# Fitting a nanobody to an acidic site on an avidin family protein

A surface rich in aspartate and glutamate poses a chemical problem: its carboxylates are comfortable in water, and a binder that covers them must make up for the water it displaces. The site considered here, on an avidin family protein from Nitrosomonas, combines acidic loops with strands bearing both polar and nonpolar side chains.

Target sequence: MSTDFTNWQIFQSNEDVLIIHSTLNGDQLTGTVVTDDEELVGQLNGSVTGTGFGSIADFKIFWDDGSVGSYLGTLDHDIRLVGITFSVDDPVTQETFVSS

Starting nanobody (VHH) sequence: EVQLLESGGGEVQPGGSLRLSCAASGFTFSRYAMSWYRQAPGKQREWVSHIRRDGVINYAESVKGRFTISRDNAKNTLYLQMSSLRAEDTAVYYCARTTRTFNRKQYVWGQGTLVTVKP

Predicted complex (target, then binder):
């Protein structure tokens, strides 16, 4: 498994970039998230089920302003997480994302 | 209605000091990261400093050591203490509230206050 979800980034289709410091303990993914300009911080909680290609990630980021983003994705053949994200208050407005 | 109102701008000699204030209303001030930006004539608006809800403070390199951001949550007020002012600090200074409403970074801007550092 080349991706350990320790220090990684998410690039969203709306050009938002998130910097993530997390821990994967079993399937449990937890961590902190900072926007690339460092103005906003959030707490990440969710799961990664499986190992390597085809693993499923399902997590939320709880931002300090009270907003919540939901993330659902899979690890691809390059061991990048790809998927969709949306605000829990407006799930019909979705963005795509990719990790690096 | 969310409102941000800057004050405290004016003319100052090089090396002088000014204190900017930003009065906030229409939202729970203590829940939000707050920032100062500035815009000089003919230039893009640039980030100056922010203070996060958790109290972490960051500065643009160009102002580090000369500017101090602070907030008073009881008075719903953001401050920028500026010292050792230089001609390149001349700009309209804007207060901003930053959120992630709708899964993207969003700003609410104040009207701005002009700071002029005279030669």
């Amino acid at each position: 498994m080349s991706t350990d979800f320790t220090n990684w980034q998410i690039f969203q289709s709306n050009e938002d970039v998130l910097i993530i410091h997390s821990t994967l303990n079993g399937d449990q993914l937890t961590g902190t998230v900072v926007t690339d300009d460092e103005e906003l911080v959030g707490q990440l909680n969710g799961s990664v089920t499986g190992t390597g290609f085809g693993s499923i990630a399902d997590f939320k980021i709880f931002w300090d302003d009270g907003s919540v983003g939901s993330y659902l994705g899979t690890l691809d053949h390059d061991i990048r997480l790809v998927g969709i994200t949306f605000s829990v208050d407006d799930p019909v407005t979705q963005e795509t994302f990719v990790s690096s | 209605e969310v409102q941000l109102l800057e004050s405290g701008g004016g003319e100052v000699q090089p090396g002088g000091s000014l204190r900017l204030s930003c009065a906030a209303s229409g939202f729970t001030f203590s829940r939000y990261a707050m920032s100062w930006y500035r815009q000089a004539p003919g230039k893009q608006r640039e980030w100056v400093s922010h203070i996060r809800r958790d109290g972490v403070i960051n500065y643009a390199e160009s102002v580090k050591g000369r500017f101090t951001i602070s907030r008073d949550n009881a008075k719903n007020t953001l401050y920028l203490q500026m010292s050792s002012l230089r001609a390149e600090d001349t700009a309209v200074y804007y207060c901003a509230r930053t959120t992630r409403t709708f899964n993207r970074k969003q700003y609410v801007w104040g009207q701005g206050t002009l700071v002029t550092v005279k030669p």

Residues are numbered sequentially along each chain, not by an antibody scheme. Every substitution is in the nanobody, whose binding loops are CDR1, CDR2 and CDR3. All structures and outcomes here are computed, and none is measured.

## 1. T98V

Judge the T98V variant: does predicted binding to the target drop?

Result: No, it climbs. The starting design has no reliable pose, so the old threonine's contacts are unknown. Valine at this CDR3 position rests against target E39 and L40. It replaces a hydroxyl with a methyl group at nearly the same size, suggesting that a compact nonpolar side chain suits the spot. T98V is carried forward.

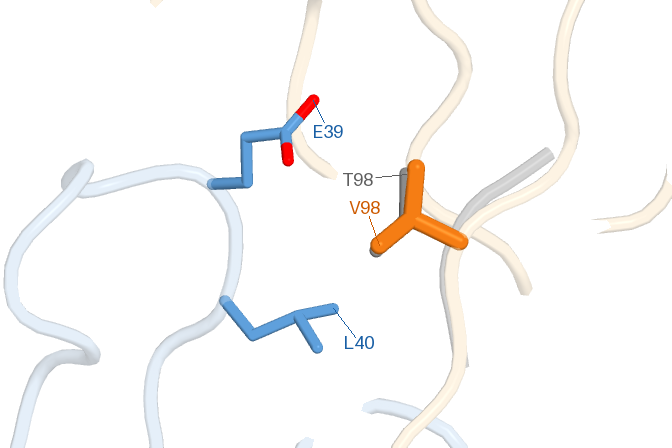
T98V is shown with the old side chain in gray, the new one in orange, and target E39 and L40 in blue. Only one of the repeated predictions is pictured each time, with dashes for its possible hydrogen bonds; the text goes by what most predictions agree on, which may be fewer bonds.

## 2. R100Y

How would you tag the prediction for the R100Y variant against the best design so far: better, worse or tie?

Result: Better, by a wide margin. The CDR3 arginine forms a salt bridge with target D16 and lies against L40 and W63. Tyrosine gives up the salt bridge but hydrogen-bonds to target Q12 and D16, extends the packing to D16 and T35, and keeps a backbone hydrogen bond to D65. Elsewhere, binder T99 meets target D65, and binder R104 forms a salt bridge with target E95.

A broad aromatic ring probably fills this partly nonpolar patch better than a flexible charged chain. R100Y is kept.

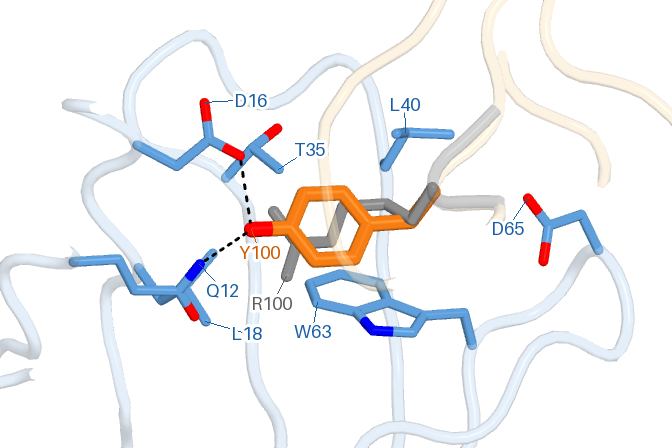
R100Y is shown among target Q12, D16, L18, T35, L40, W63 and D65.

## 3. R31D and T101Y

Do R31D and T101Y together cost us anything in predicted binding?

Result: No, predicted binding improves. In CDR1, R31 only grazes target D64 and D65, and aspartate grazes just D64. In CDR3, T101 brushes target D65 and S67, whereas tyrosine packs against both. Binder Y100 also gains a backbone hydrogen bond to target S67, and binder K105 settles against target L40.

The ring's added surface is a plausible cause, but neither substitution is tested alone. Both are carried forward.

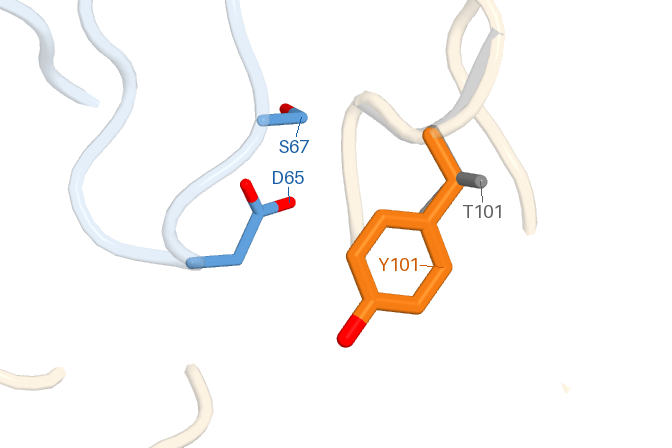
T101Y is shown beside target D65 and S67.

## 4. R52W

Judge the R52W variant: does modelled binding drop?

Result: Yes, it drops sharply. In CDR2, R52 hydrogen-bonds to the backbone of target E38 and lies along E39, L40 and V41. With tryptophan, no dependable pose emerges. A rigid double ring may be unable to follow this acidic loop as the slender, positive arginine does. R52 stays.

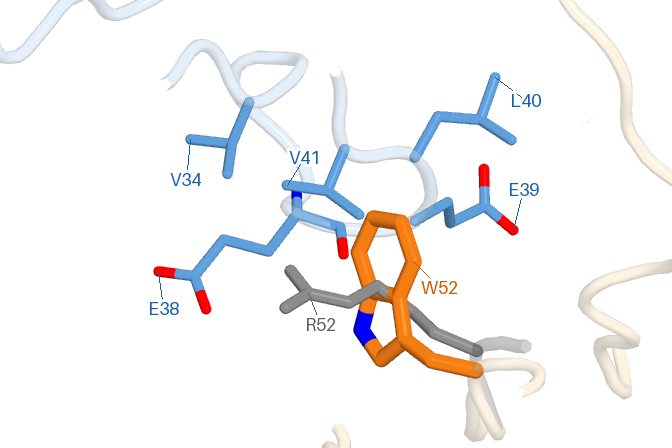
R52W is laid onto the earlier design's pose, near target V34, E38, E39, L40 and V41.

## 5. D54V

Which tag fits the prediction for the D54V variant: better, worse or tie?

Result: Worse. In CDR2, D54 sits near the like charge of target D64, which valine hardly reaches. With that repulsion gone, binder R53 forms a salt bridge with target D64 but loses its hydrogen bond to that residue's backbone. Binder R52 also loses its packing against target E39. The aspartate may help to position the neighbouring arginines, and it is retained.

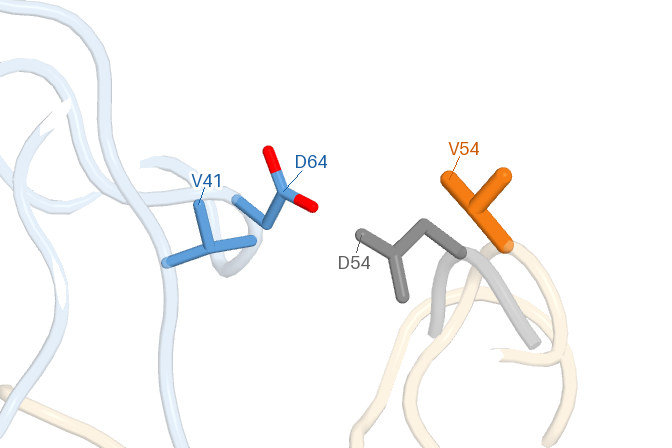
D54V is shown with target V41 and D64.

## 6. N103L

Does N103L cost us anything in computed binding?

Result: Yes, much of the computed binding is lost. In CDR3, N103 hydrogen-bonds to target T85 and rests against F86 and S87. Leucine touches all three and keeps the backbone hydrogen bond to target N14, but its side chain cannot bond to T85. Binder K105 also loses its backbone hydrogen bond to target D16. Nonpolar contact seems a poor replacement for the amide's directed interaction, and N103 stays.

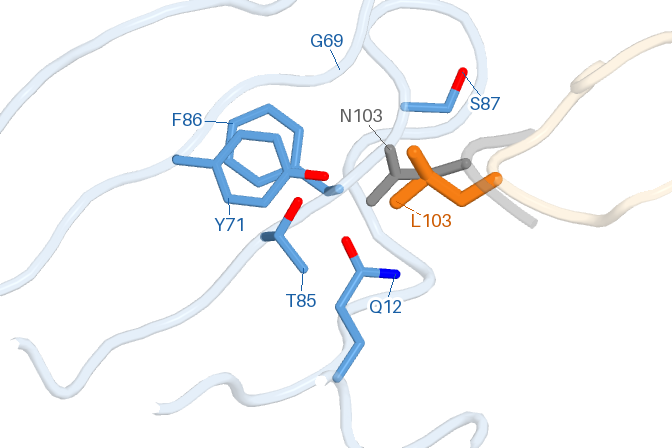
N103L is shown among target Q12, G69, Y71, T85, F86 and S87.

## 7. R52P

Judge the R52P variant: is binding expected to drop?

Result: Yes, a steep drop is expected, and the variant cannot be placed reliably. Proline has neither the reach to lie along target E39, L40 and V41 nor a donor for the backbone of E38, and it may also distort CDR2. Together with R52W, this suggests that the position depends on arginine's combination of length and polarity. The substitution is set aside.

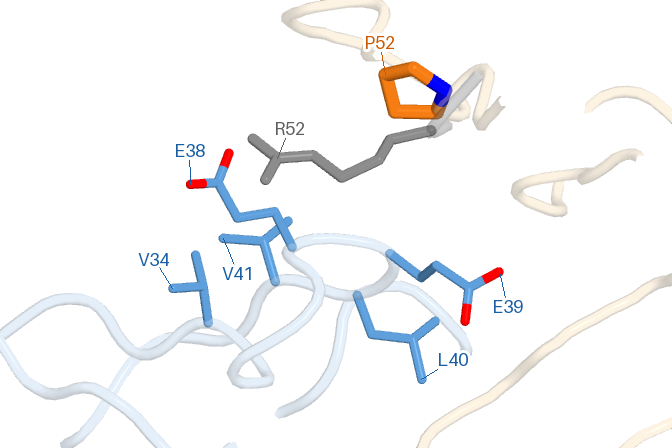
R52P is overlaid on the earlier design's pose, beside target V34, E38, E39, L40 and V41.

## 8. V98Y

Is the V98Y variant predicted to be better, worse or a tie?

Result: Worse, by a lot. Tyrosine keeps valine's contacts with target E39 and L40 and adds D37, while binder K105 gains contact with target D16 and a salt bridge with D36. However, packing disappears between binder Y32, Y37 and Y100 and target D65, E39 and T35, respectively. The larger ring in CDR3 appears to make room for itself at the expense of the wider interface. V98 stays.

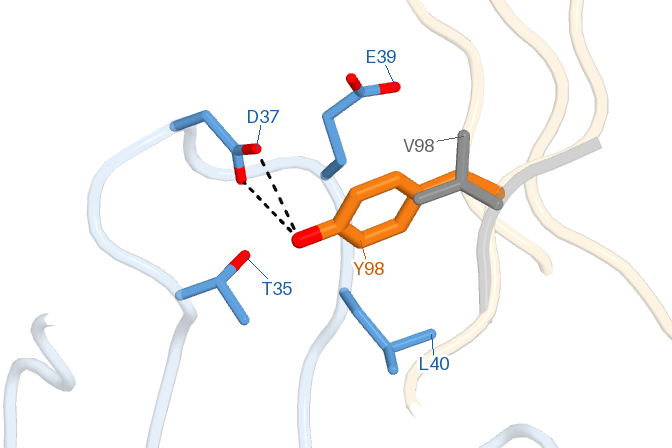
V98Y is shown next to target T35, D37, E39 and L40.

## 9. H50K and N103L

Does pairing H50K with N103L cost us anything in predicted binding?

Result: Yes, the predicted loss is large. In CDR2, H50 hydrogen-bonds to the backbone of target E38 and contacts E38 and E39, while N103 in CDR3 bonds to target T85. The variant has no trustworthy pose from which to read new contacts. Since N103L alone is already very damaging, the lysine's effect cannot be separated out. Neither is kept.

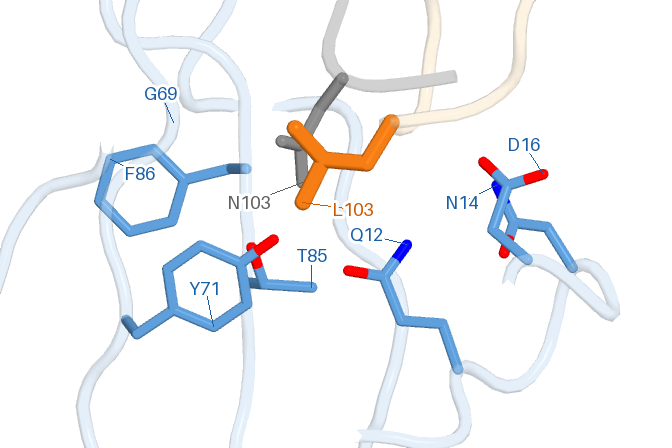
N103L is shown with target Q12, N14, D16, G69, Y71, T85 and F86.

## 10. S35T and Y100T

Judge the variant with S35T and Y100T: does computed binding drop?

Result: Yes, it drops far, and the pose becomes uncertain. In CDR1, S35 hydrogen-bonds to target E39, and in CDR3, Y100 spans target D16, T35, L40 and W63. Threonine is probably too small to replace that ring, and its extra methyl could crowd binder position 35. Either change may contribute, and both are set aside.

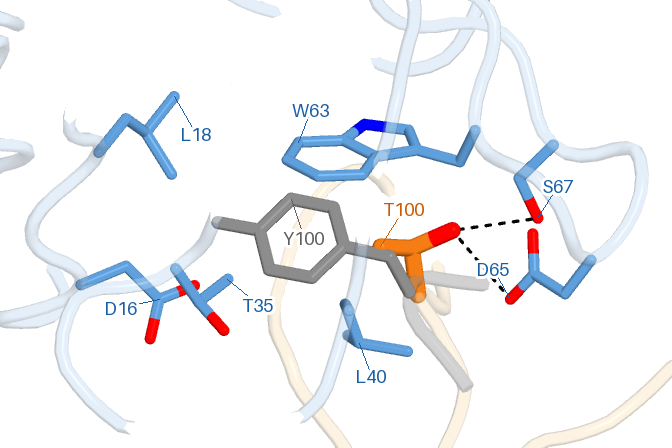
Y100T is shown among target D16, L18, T35, L40, W63, D65 and S67.

## 11. N103V

Which tag does the N103V variant earn in the predictions: better, worse or tie?

Result: Much worse. Valine in CDR3 packs against target T85, F86 and S87, keeps the backbone hydrogen bond to N14 and adds one to Q12. Like leucine, it lacks asparagine's hydrogen bond to target T85. Two differently shaped nonpolar residues sharing this loss strengthens the inference that the polar side chain matters. N103 remains.

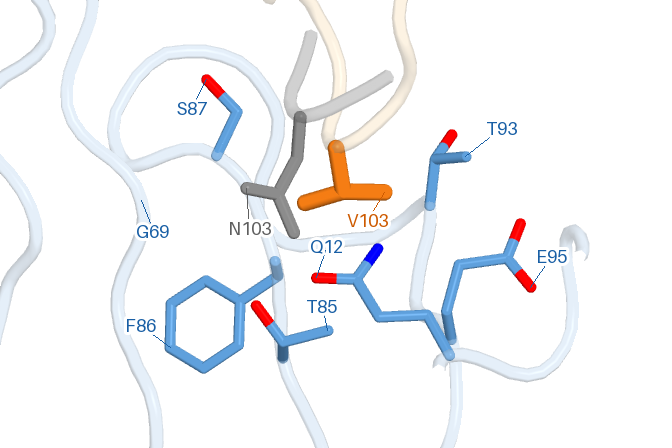
N103V is shown near target Q12, G69, T85, F86, S87, T93 and E95.

## 12. K105S and Y107T

Do K105S and Y107T cost us anything in modelled binding?

Result: Yes, the modelled cost is heavy. In CDR3, K105 forms salt bridges with target D37 and E39, lies against T35 and L40, and makes a backbone hydrogen bond to D16. Binder Y107 hydrogen-bonds to target E39. The variant yields no convincing pose. Short, neutral side chains probably cannot reach these carboxylates, though each substitution's share is unknown. Neither is adopted.

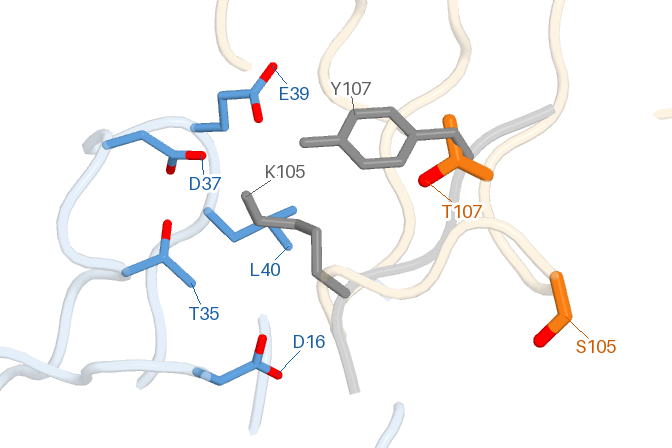
K105S and Y107T are laid onto the earlier design's pose, with target D16, T35, D37, E39 and L40.

## 13. Y100W

Judge the Y100W variant: does predicted binding drop?

Result: No, it holds about steady. Tryptophan in CDR3 loses tyrosine's hydrogen bonds to target Q12 and D16, but preserves its packing and backbone bonds and also reaches L18. Binder Y107 gains packing against target E39, while binder Y101 loses it against target S67. Aromatic bulk thus seems the main requirement, with extra contact perhaps offsetting the lost bonds. The best design so far keeps Y100.

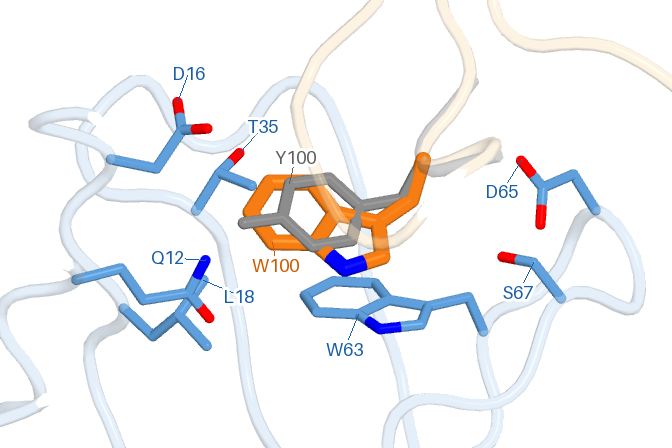
Y100W is shown among target Q12, D16, L18, T35, W63, D65 and S67.

## 14. F102R

How would you tag the prediction for the F102R variant: better, worse or tie?

Result: Worse. In CDR3, F102 rests against target D90. Arginine forms a salt bridge there instead, and binder Y37 loses its packing against target E39. The charge pair may not repay the cost of shedding water and immobilizing a flexible side chain. F102 is retained.

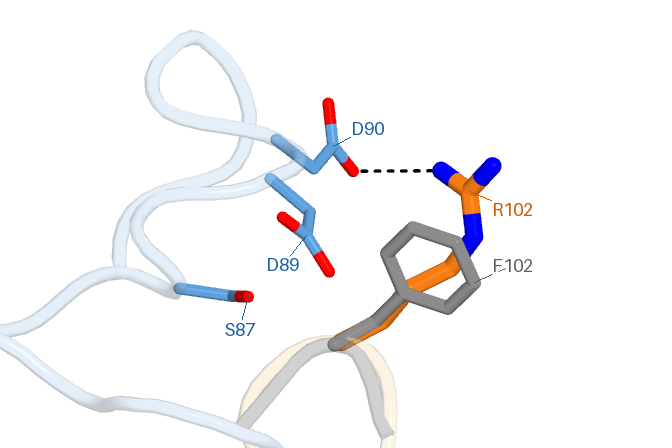
F102R is shown beside target S87, D89 and D90.

## 15. D31E and R53M

Do D31E and R53M cost us anything in expected binding?

Result: Yes, a large loss is expected. In CDR1, D31 skims target D64, whereas glutamate makes no lasting contact. In CDR2, methionine merely leans on target D64, where R53 hydrogen-bonds to its backbone. Losing that bond and a positive charge beside an acidic loop could explain the result, but the substitutions are not tested separately. Both are set aside.

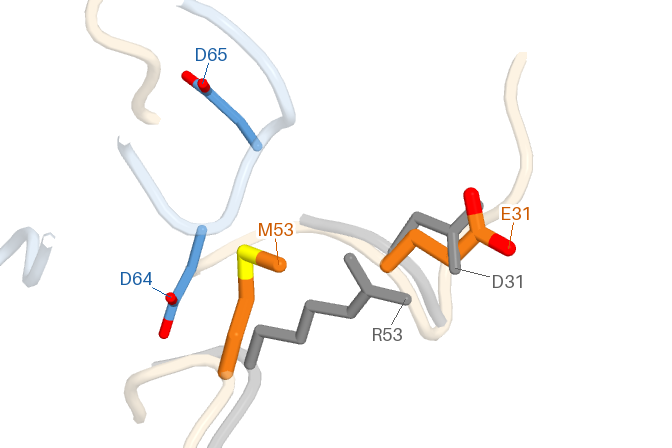
R53M and D31E are shown with target D64 and D65.

## 16. T99H

Judge the T99H variant: does computed binding drop?

Result: Yes, it drops steeply. Both threonine and histidine at this CDR3 position touch target D65, so the differences lie elsewhere. Binder Y100 gains contact with target L18, but binder Y101 loses its packing against target D65 and S67, as does binder Y37 against target E39. The bulkier ring may shift the loop. T99 stays.

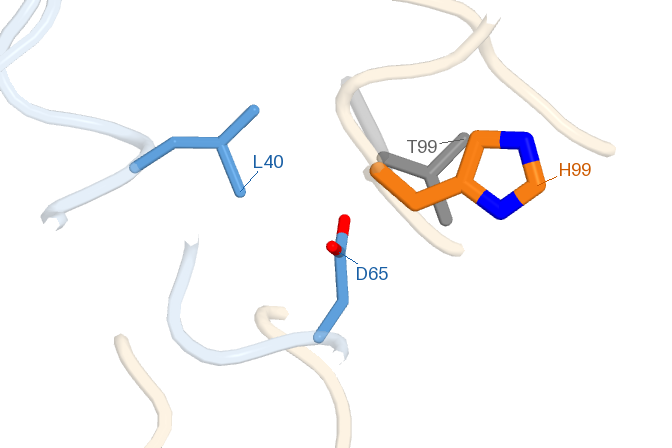
T99H is shown near target L40 and D65.

## What this target wants from a binder

The best design overall is variant 3, carrying R31D, T98V, R100Y and T101Y. It is predicted to bind far better than the start, with a confidently modelled interface.

Final sequence: EVQLLESGGGEVQPGGSLRLSCAASGFTFSDYAMSWYRQAPGKQREWVSHIRRDGVINYAESVKGRFTISRDNAKNTLYLQMSSLRAEDTAVYYCARVTYYFNRKQYVWGQGTLVTVKP

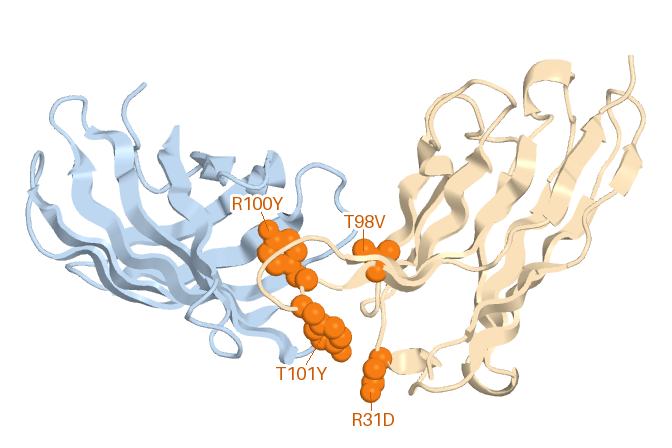
The final complex is shown with the target in pale blue, the binder in pale orange, and side chains that differ from the start as orange spheres.

In the binder's CDR3, the predictions favor a compact nonpolar residue at 98 and a large aromatic one at 100, where tyrosine and tryptophan fare alike against target L40 and W63. They prefer threonine to histidine at binder position 99, phenylalanine to arginine at 102, and an asparagine at 103 that can hydrogen-bond to target T85. Binder Y101 is supported only in company with D31.

Around the acidic loops, the predictions favor keeping hydrogen-bond donors and well-placed positive charges. Binder R52 has the most direct support, while the evidence for S35, R53, K105 and Y107 comes from paired substitutions. Binder H50, N58 and framework Y37 add modelled hydrogen bonds to target E38 or E39, though their individual worth is unknown.

The predictions argue against bulky rings at binder positions 52, 98 and 99, proline at 52, and the nonpolar replacements tried at 54 and 103. Even on this acidic surface, they do not reward every salt bridge: a side chain tends to fare best when it fits its space and preserves its neighbours' contacts.